# Minibinder interactions with a Cytophagia 2'-5' RNA ligase family protein

The target is a 2'-5' RNA ligase family protein from Cytophagia.

Target sequence: MNPSHTSFSEKSKELLFVLTPPTPLQETVNHFKKDAENLVGYPYKSRYAKAHITLGYCITDQPLKLIWSIADKMQIHAPFHVHIKDCRPLLHGENRSICLDVANKSTVTDITDNLSELTETTDTPHLTIARNLPYEDFAKAWPYFQNIHYSNNFICDRITVLERAGNRWIPYEQIPLAG

Starting binder: MVKLTPKAQELIDRYLRGELSEDDDRPEVKALYALFEKYGEYEKEDVGFDVDEFDEFYAALNEALA

Here is the predicted structure of the unmutated complex.
């Protein structure tokens, strides 16, 4: 047996918890991604990333126990509205993301504030159109998105759980909000 | 800049609409995910695939579906 320091951590599972927008909103985001590509002039790295709103992240060696714990908390949580309103930038040093903003942030953060199982959570829920663009590219696209007056809402009735598989996230579980 | 053929573009559009999965046995879908894996790069905050070398990815996809 190799006495590697990594042997026990190899059994841990990385989980990402997201809200998945309904198909019509996903299609709208896909159109916005195409608009961003046209304005920037090339397909940017996150061009084919899928629409989602990240809640949080964890690493666990007991993924089923963790999922059961979260599911118990969510059994009594009613489905809730997520309100999307307009675009906002997010700053990454000199780089910028273009996102759809979540207008009712407290509705989302109230969920994650009570999920002690998550080691990383967000206080600025958002739905990214283009992640981490170099500022020159952001500057080409941002005036278009800044002037969009978009609003939408959807009822969120579940949390999507993804597991890390190599260089990607793949479906793992769905946690319903039964109300 | 390499452009996708209509056939490749339709497959990408199906991917974006959520109509494909990695468990799909259709050869064109398997080819797409293999190429995403080959030309993709990890980003913790993105679901789906980030891609770093689009000209090479597009050329390979066009060829795989030819």

All structures and outcomes here are computed predictions, unverified by experiment.

## Around target Tyr48

Problem: What does F36L+E37K do to predicted affinity for the target?

Solution: It reduces predicted affinity sharply, so the starting design remains the baseline. Originally, binder Phe36 rests against target Tyr48, and binder Glu37 forms a salt bridge with target Arg168. The mutant cannot be placed reliably, so its contacts are unknown. Losing the ring and putting a positive charge near an arginine could both hurt.

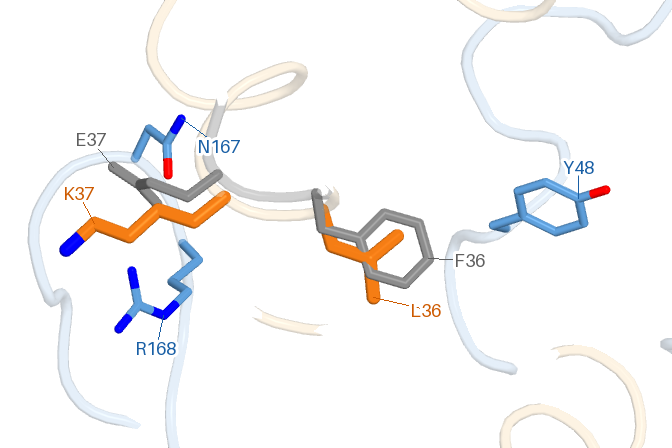
F36L+E37K overlaid on the earlier pose near target Tyr48, Asn167 and Arg168, with old side chains gray, new ones orange and target residues blue. Here and below, any dashes link polar atoms that lie close in one sampled model; the discussion ignores those that don't recur across predictions.

Problem: Is binding lost with L4N+F54Y?

Solution: Yes, modelled binding declines steeply, and the baseline stands. Binder Leu4 only grazes target Tyr48, while binder Phe54 nestles against target Pro43, Tyr44 and Tyr48. Both replacements add polar groups that may suit this nonpolar patch poorly, though no dependable pose is available to check.

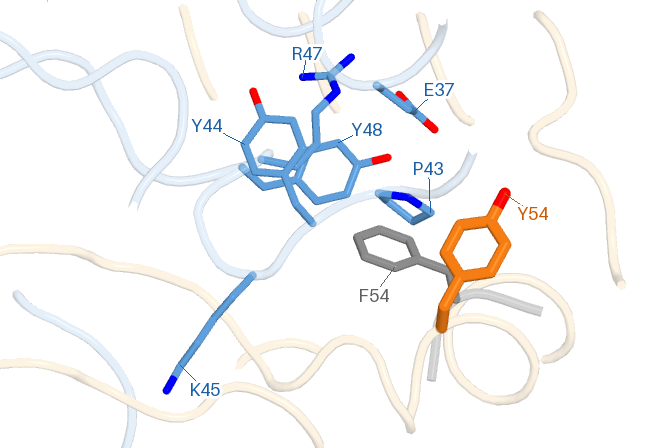
F54Y beside target Pro43, Tyr44 and Tyr48.

## The end of the first helix and the long loop

Problem: Compared with the baseline, does the L16E+G18N mutant have improved binding?

Solution: Yes, predicted binding improves, and this mutant becomes the baseline. Binder Glu16 keeps leucine's contacts with target Asn30 and Tyr48 and adds a salt bridge to target Arg47. Where binder Gly18 hardly reached target Lys50, Asn18 hydrogen-bonds to both Lys50 and Gln26. Either replacement's new polar contacts could explain the gain.

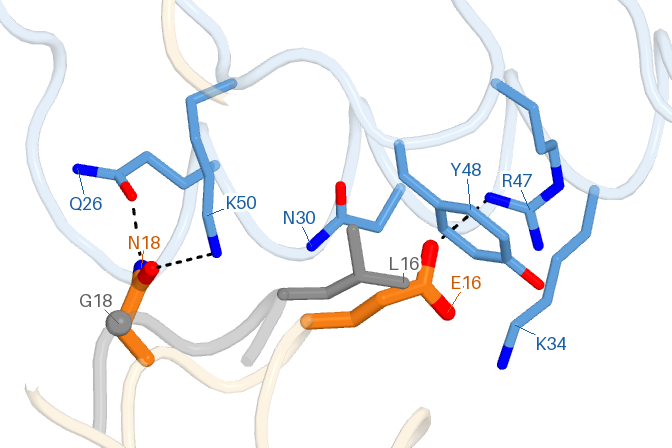
L16E+G18N among target Gln26, Asn30, Arg47, Tyr48 and Lys50.

Problem: Does E16M+E45D reduce the binder's affinity for the target?

Solution: No, it raises computed affinity, and both replacements are carried forward. Binder Met16 gives up the bridge to target Arg47 but still lies against Asn30 and Tyr48, so that bridge seems dispensable. In the binder's long loop, Asp45 keeps a backbone hydrogen bond to target His52 and trades packing and a backbone bond with target Arg131 for a salt bridge. The shorter acid may position its charge better, though methionine could contribute too.

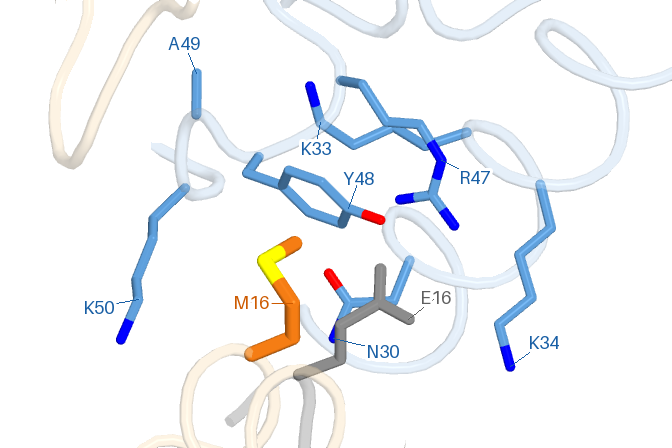
E16M near target Asn30, Arg47 and Tyr48.

Problem: Should N18Q+E43Q be considered a gain-of-binding mutant?

Solution: No, it is predicted to bind far more weakly and is set aside. Binder Gln18 still hydrogen-bonds to target Gln26 but merely leans on Lys50. Binder Gln43 touches target Arg131 without glutamate's salt bridge. These lost polar links, along with lost backbone bonds to target Ala49 and Lys50, may explain the drop.

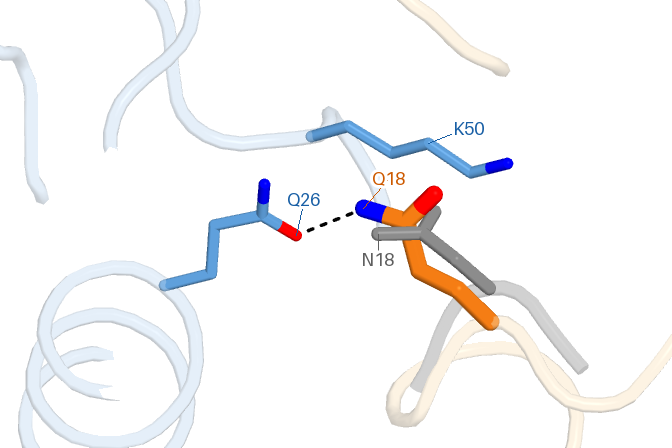
N18Q with target Gln26 and Lys50.

Problem: Does R17Y+V47L strengthen binding to the target?

Solution: No, modelled binding gets much weaker, and neither replacement is kept. Binder Arg17 scarcely met target Asn30, whereas Tyr17 hydrogen-bonds to it and reaches target Gln26 and Glu27. Binder Leu47 retains valine's packing against target His52 and Leu162 and adds Trp169, but loses the backbone pairing with Lys50. The larger side chain may push the loop out of register.

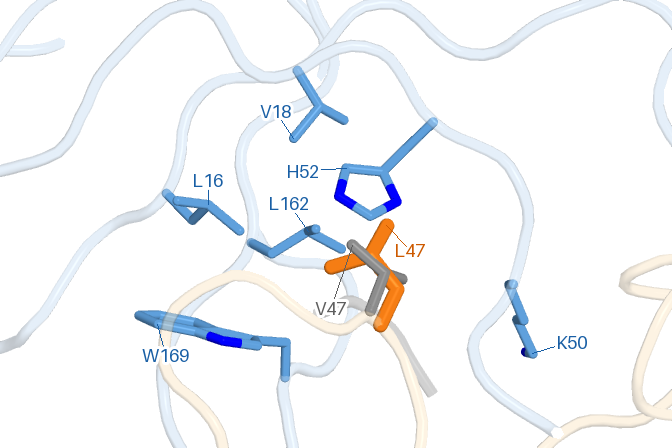
V47L among target Lys50, His52, Leu162 and Trp169.

## Facing target Lys45 and Arg131

Problem: What does E41Y+F54W do to affinity for the target?

Solution: It reduces predicted affinity, leaving the baseline unchanged. Binder Tyr41 forfeits glutamate's salt bridge to target Lys45. In the binder's third helix, Trp54 keeps contact with target Pro43 and Tyr48 and reaches Arg47, but exchanges packing against Tyr44 for a hydrogen bond to its backbone. Binder Phe36 also leaves target Tyr48, so the bulkier ring may disturb its neighbours.

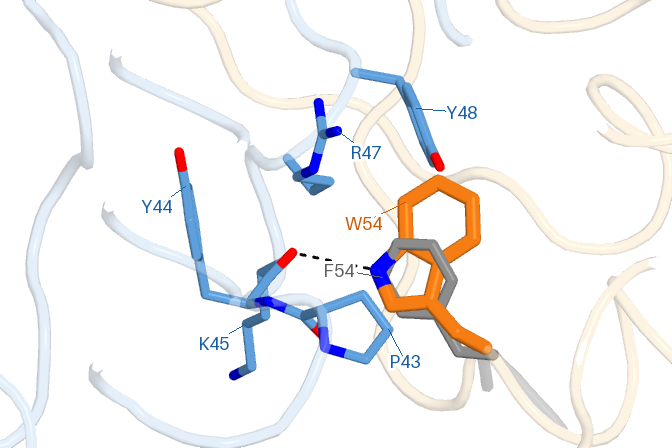
F54W beside target Pro43, Tyr44, Arg47 and Tyr48.

Problem: Is binding lost with E43F+D45N?

Solution: Yes, computed binding declines greatly, and the mutant is dropped. Binder Phe43 still touches target Arg131, and binder Asn45 keeps its backbone bond to target His52, but both salt bridges to Arg131 disappear. A new bridge from binder Asp46 apparently cannot offset removing two acids beside this arginine.

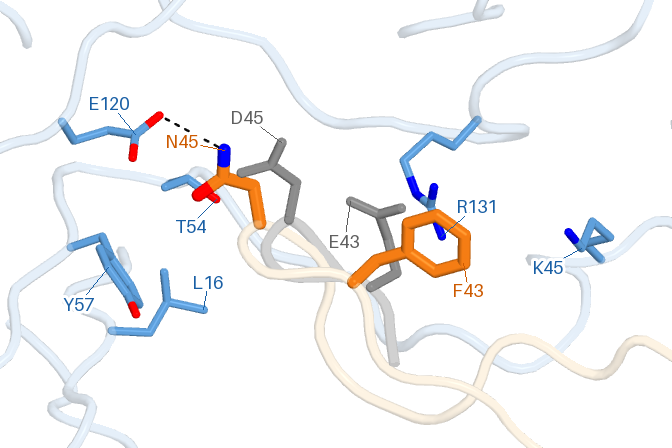
E43F+D45N near target Thr54, Tyr57 and Arg131.

Problem: Does the D46Q+F49L version bind better than the baseline?

Solution: No, predicted binding declines, so the baseline holds. Binder residue 46 shifts from target Ala49 to Arg131 and Trp169. Binder Leu49 still meets target Arg168 and adds Asn167, but loses the backbone pairing with target Ala49. An acid and a flat ring may better suit this arginine-rich surface.

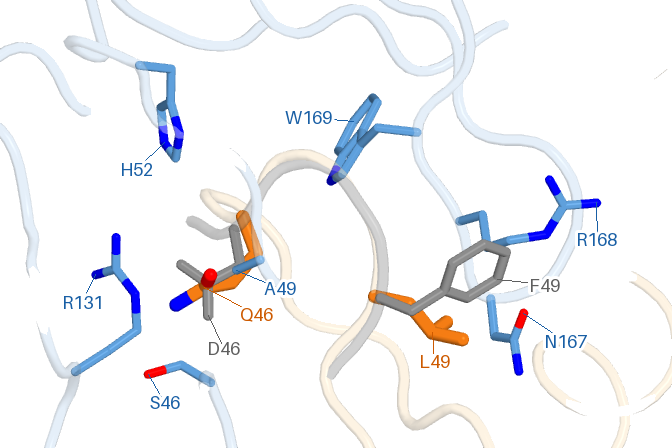
D46Q+F49L with target Ala49, Arg131, Asn167, Arg168 and Trp169.

Problem: Does E22Q+E41Y reduce the binder's affinity?

Solution: No, expected affinity stays about the same, and the baseline is retained. Binder Gln22 holds target Arg168 by a hydrogen bond instead of a salt bridge, and binder Tyr41 lies against target Lys45 without pairing charges. Target Arg131 loses its bridge to binder Glu43 but gains contacts with binder Asp45 and Asp46, which may compensate. Tolerance of Tyr41 here hints that Trp54 drove the E41Y+F54W decline.

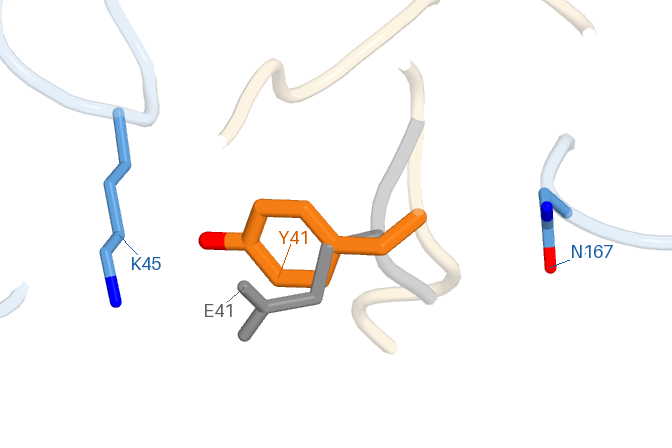
E41Y near target Lys45 and Asn167.

## Around target Lys50

Problem: Should N18Y+E37D count as a gain-of-binding mutant?

Solution: No, it loses predicted binding and is not adopted. Binder Asp37 preserves glutamate's links to target Asn167 and Arg168. Binder Tyr18 packs against target Thr20, Gln26 and Lys50 and bonds to the Ala51 backbone, but lacks asparagine's hydrogen bonds to Gln26 and Lys50. Those bonds may matter more than added bulk, although the shorter Asp37 could share the blame.

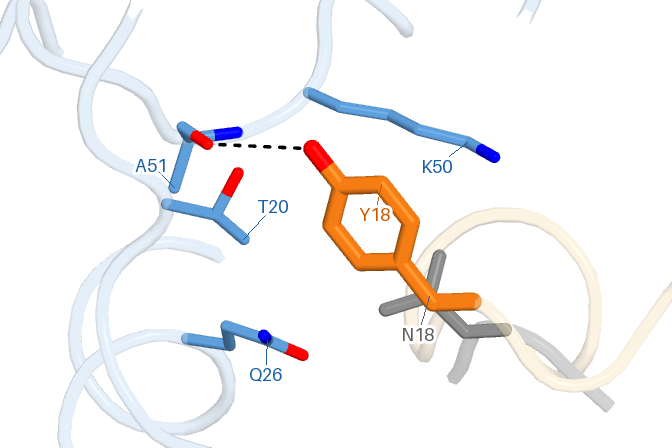
N18Y among target Thr20, Gln26, Lys50 and Ala51.

Problem: Does Y15R+D45S strengthen binding?

Solution: No, computed binding gets far weaker, and the baseline stays. Binder Tyr15 rested on target Lys50; Arg15 does too and bonds to the target Tyr48 backbone, but brings like charges together. Binder Ser45 loses aspartate's bridge to target Arg131 and its backbone bond to His52. Repulsion and a loosened loop are both plausible causes.

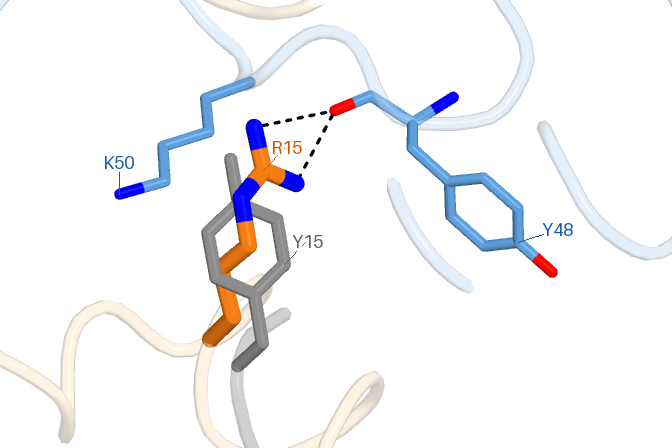
Y15R beside target Tyr48 and Lys50.

Problem: What does G48Y+V51Q do to affinity?

Solution: It reduces modelled affinity severely, so both replacements are discarded. Binder Gly48 just skims target Tyr48, Lys50 and Arg168, whereas the new tyrosine lies against target Lys45 and Ser46. Binder Gln51 meets target Tyr42 and loses valine's backbone pairing with target Lys45. The loop's fit seems altered, perhaps because glycine allows a bend that tyrosine resists.

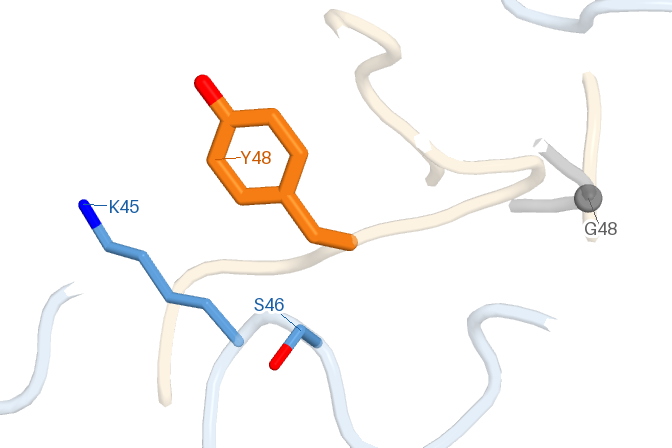
G48Y near target Lys45 and Ser46, with the old binder overlaid on the new pose.

## Aromatic side chains of the long loop and third helix

Problem: Is binding lost with Y42Q+E43W?

Solution: Yes, predicted binding falls sharply, and the baseline is kept. Binder Gln42 retains tyrosine's contacts with target Arg164, Asn167 and Trp169 and adds a hydrogen bond to Arg164, so its contacts do not explain the loss. Binder Trp43 touches target Arg131, but the salt bridges from binder positions 43 and 45 both vanish, a likelier cause.

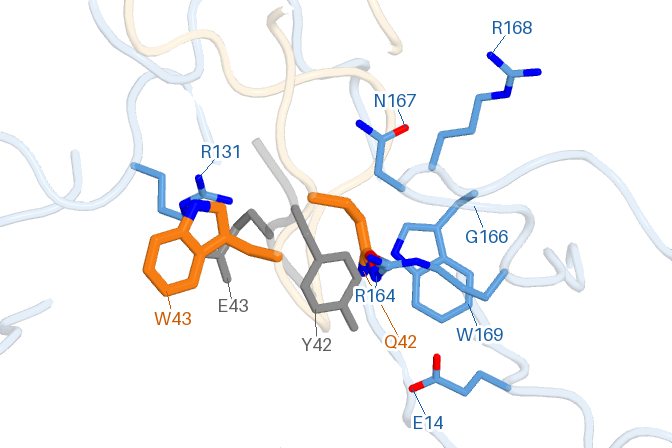
Y42Q+E43W with target Arg131, Arg164, Asn167 and Trp169.

Problem: Compared with the baseline, does R17L+F54L improve binding?

Solution: No, expected binding declines steeply, and the mutant is rejected. Binder Leu17 trades arginine's faint contact with target Asn30 for packing against Gln26 and Glu27. Binder Leu54 keeps target Pro43 and Tyr48 but no longer reaches Tyr44. Poorer coverage there may contribute, as may the lost bridge between binder Asp45 and target Arg131.

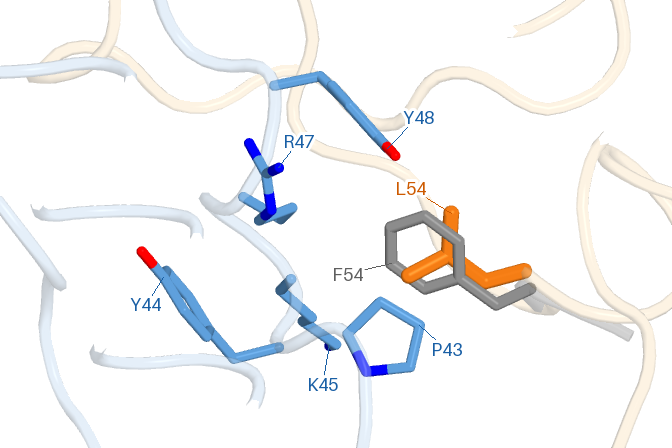
F54L beside target Pro43, Tyr44 and Tyr48.

## The whole interface

The best design carries L16M+G18N+E45D relative to the start and is predicted to bind far better, with a confidently modelled interface.

Final binder: MVKLTPKAQELIDRYMRNELSEDDDRPEVKALYALFEKYGEYEKDDVGFDVDEFDEFYAALNEALA

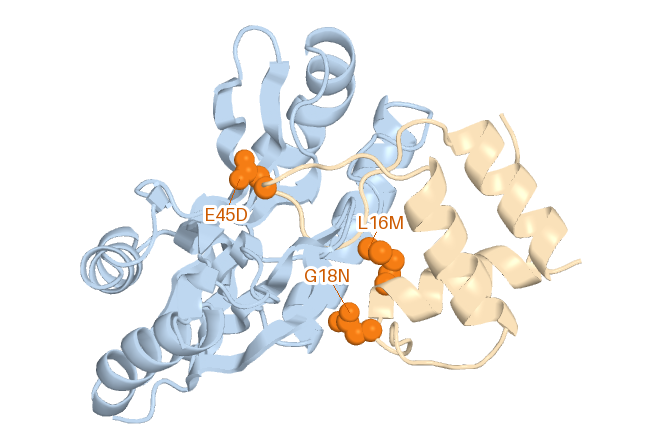
The final complex, with the target pale blue, the binder pale orange and side chains that differ from the start as orange spheres.

Because replacements come in pairs, preferences at single positions are inferences. The predictions favor nonpolar and aromatic cover for target Tyr48, supplied by binder Ile12, Met16, Phe36, Phe54 and Tyr58. Phenylalanine at 54 also spans target Pro43 and Tyr44, and mutants carrying tyrosine, tryptophan or leucine there all fare worse. Beside target Lys50, the predictions favor an uncharged ring at binder position 15 and a short amide at 18 that also hydrogen-bonds to target Gln26.

In the binder's long loop, they favor the acids Glu43 and Asp45 facing target Arg131, a flexible Gly48, and compact valines at 47 and 51 whose backbones pair with the target's. The charges at binder positions 22 and 41 appear more negotiable. The predictions argue against neutralizing the acids near target Arg131, crowding the loop's backbone pairings, or placing positive charges beside target Lys50 or Arg168.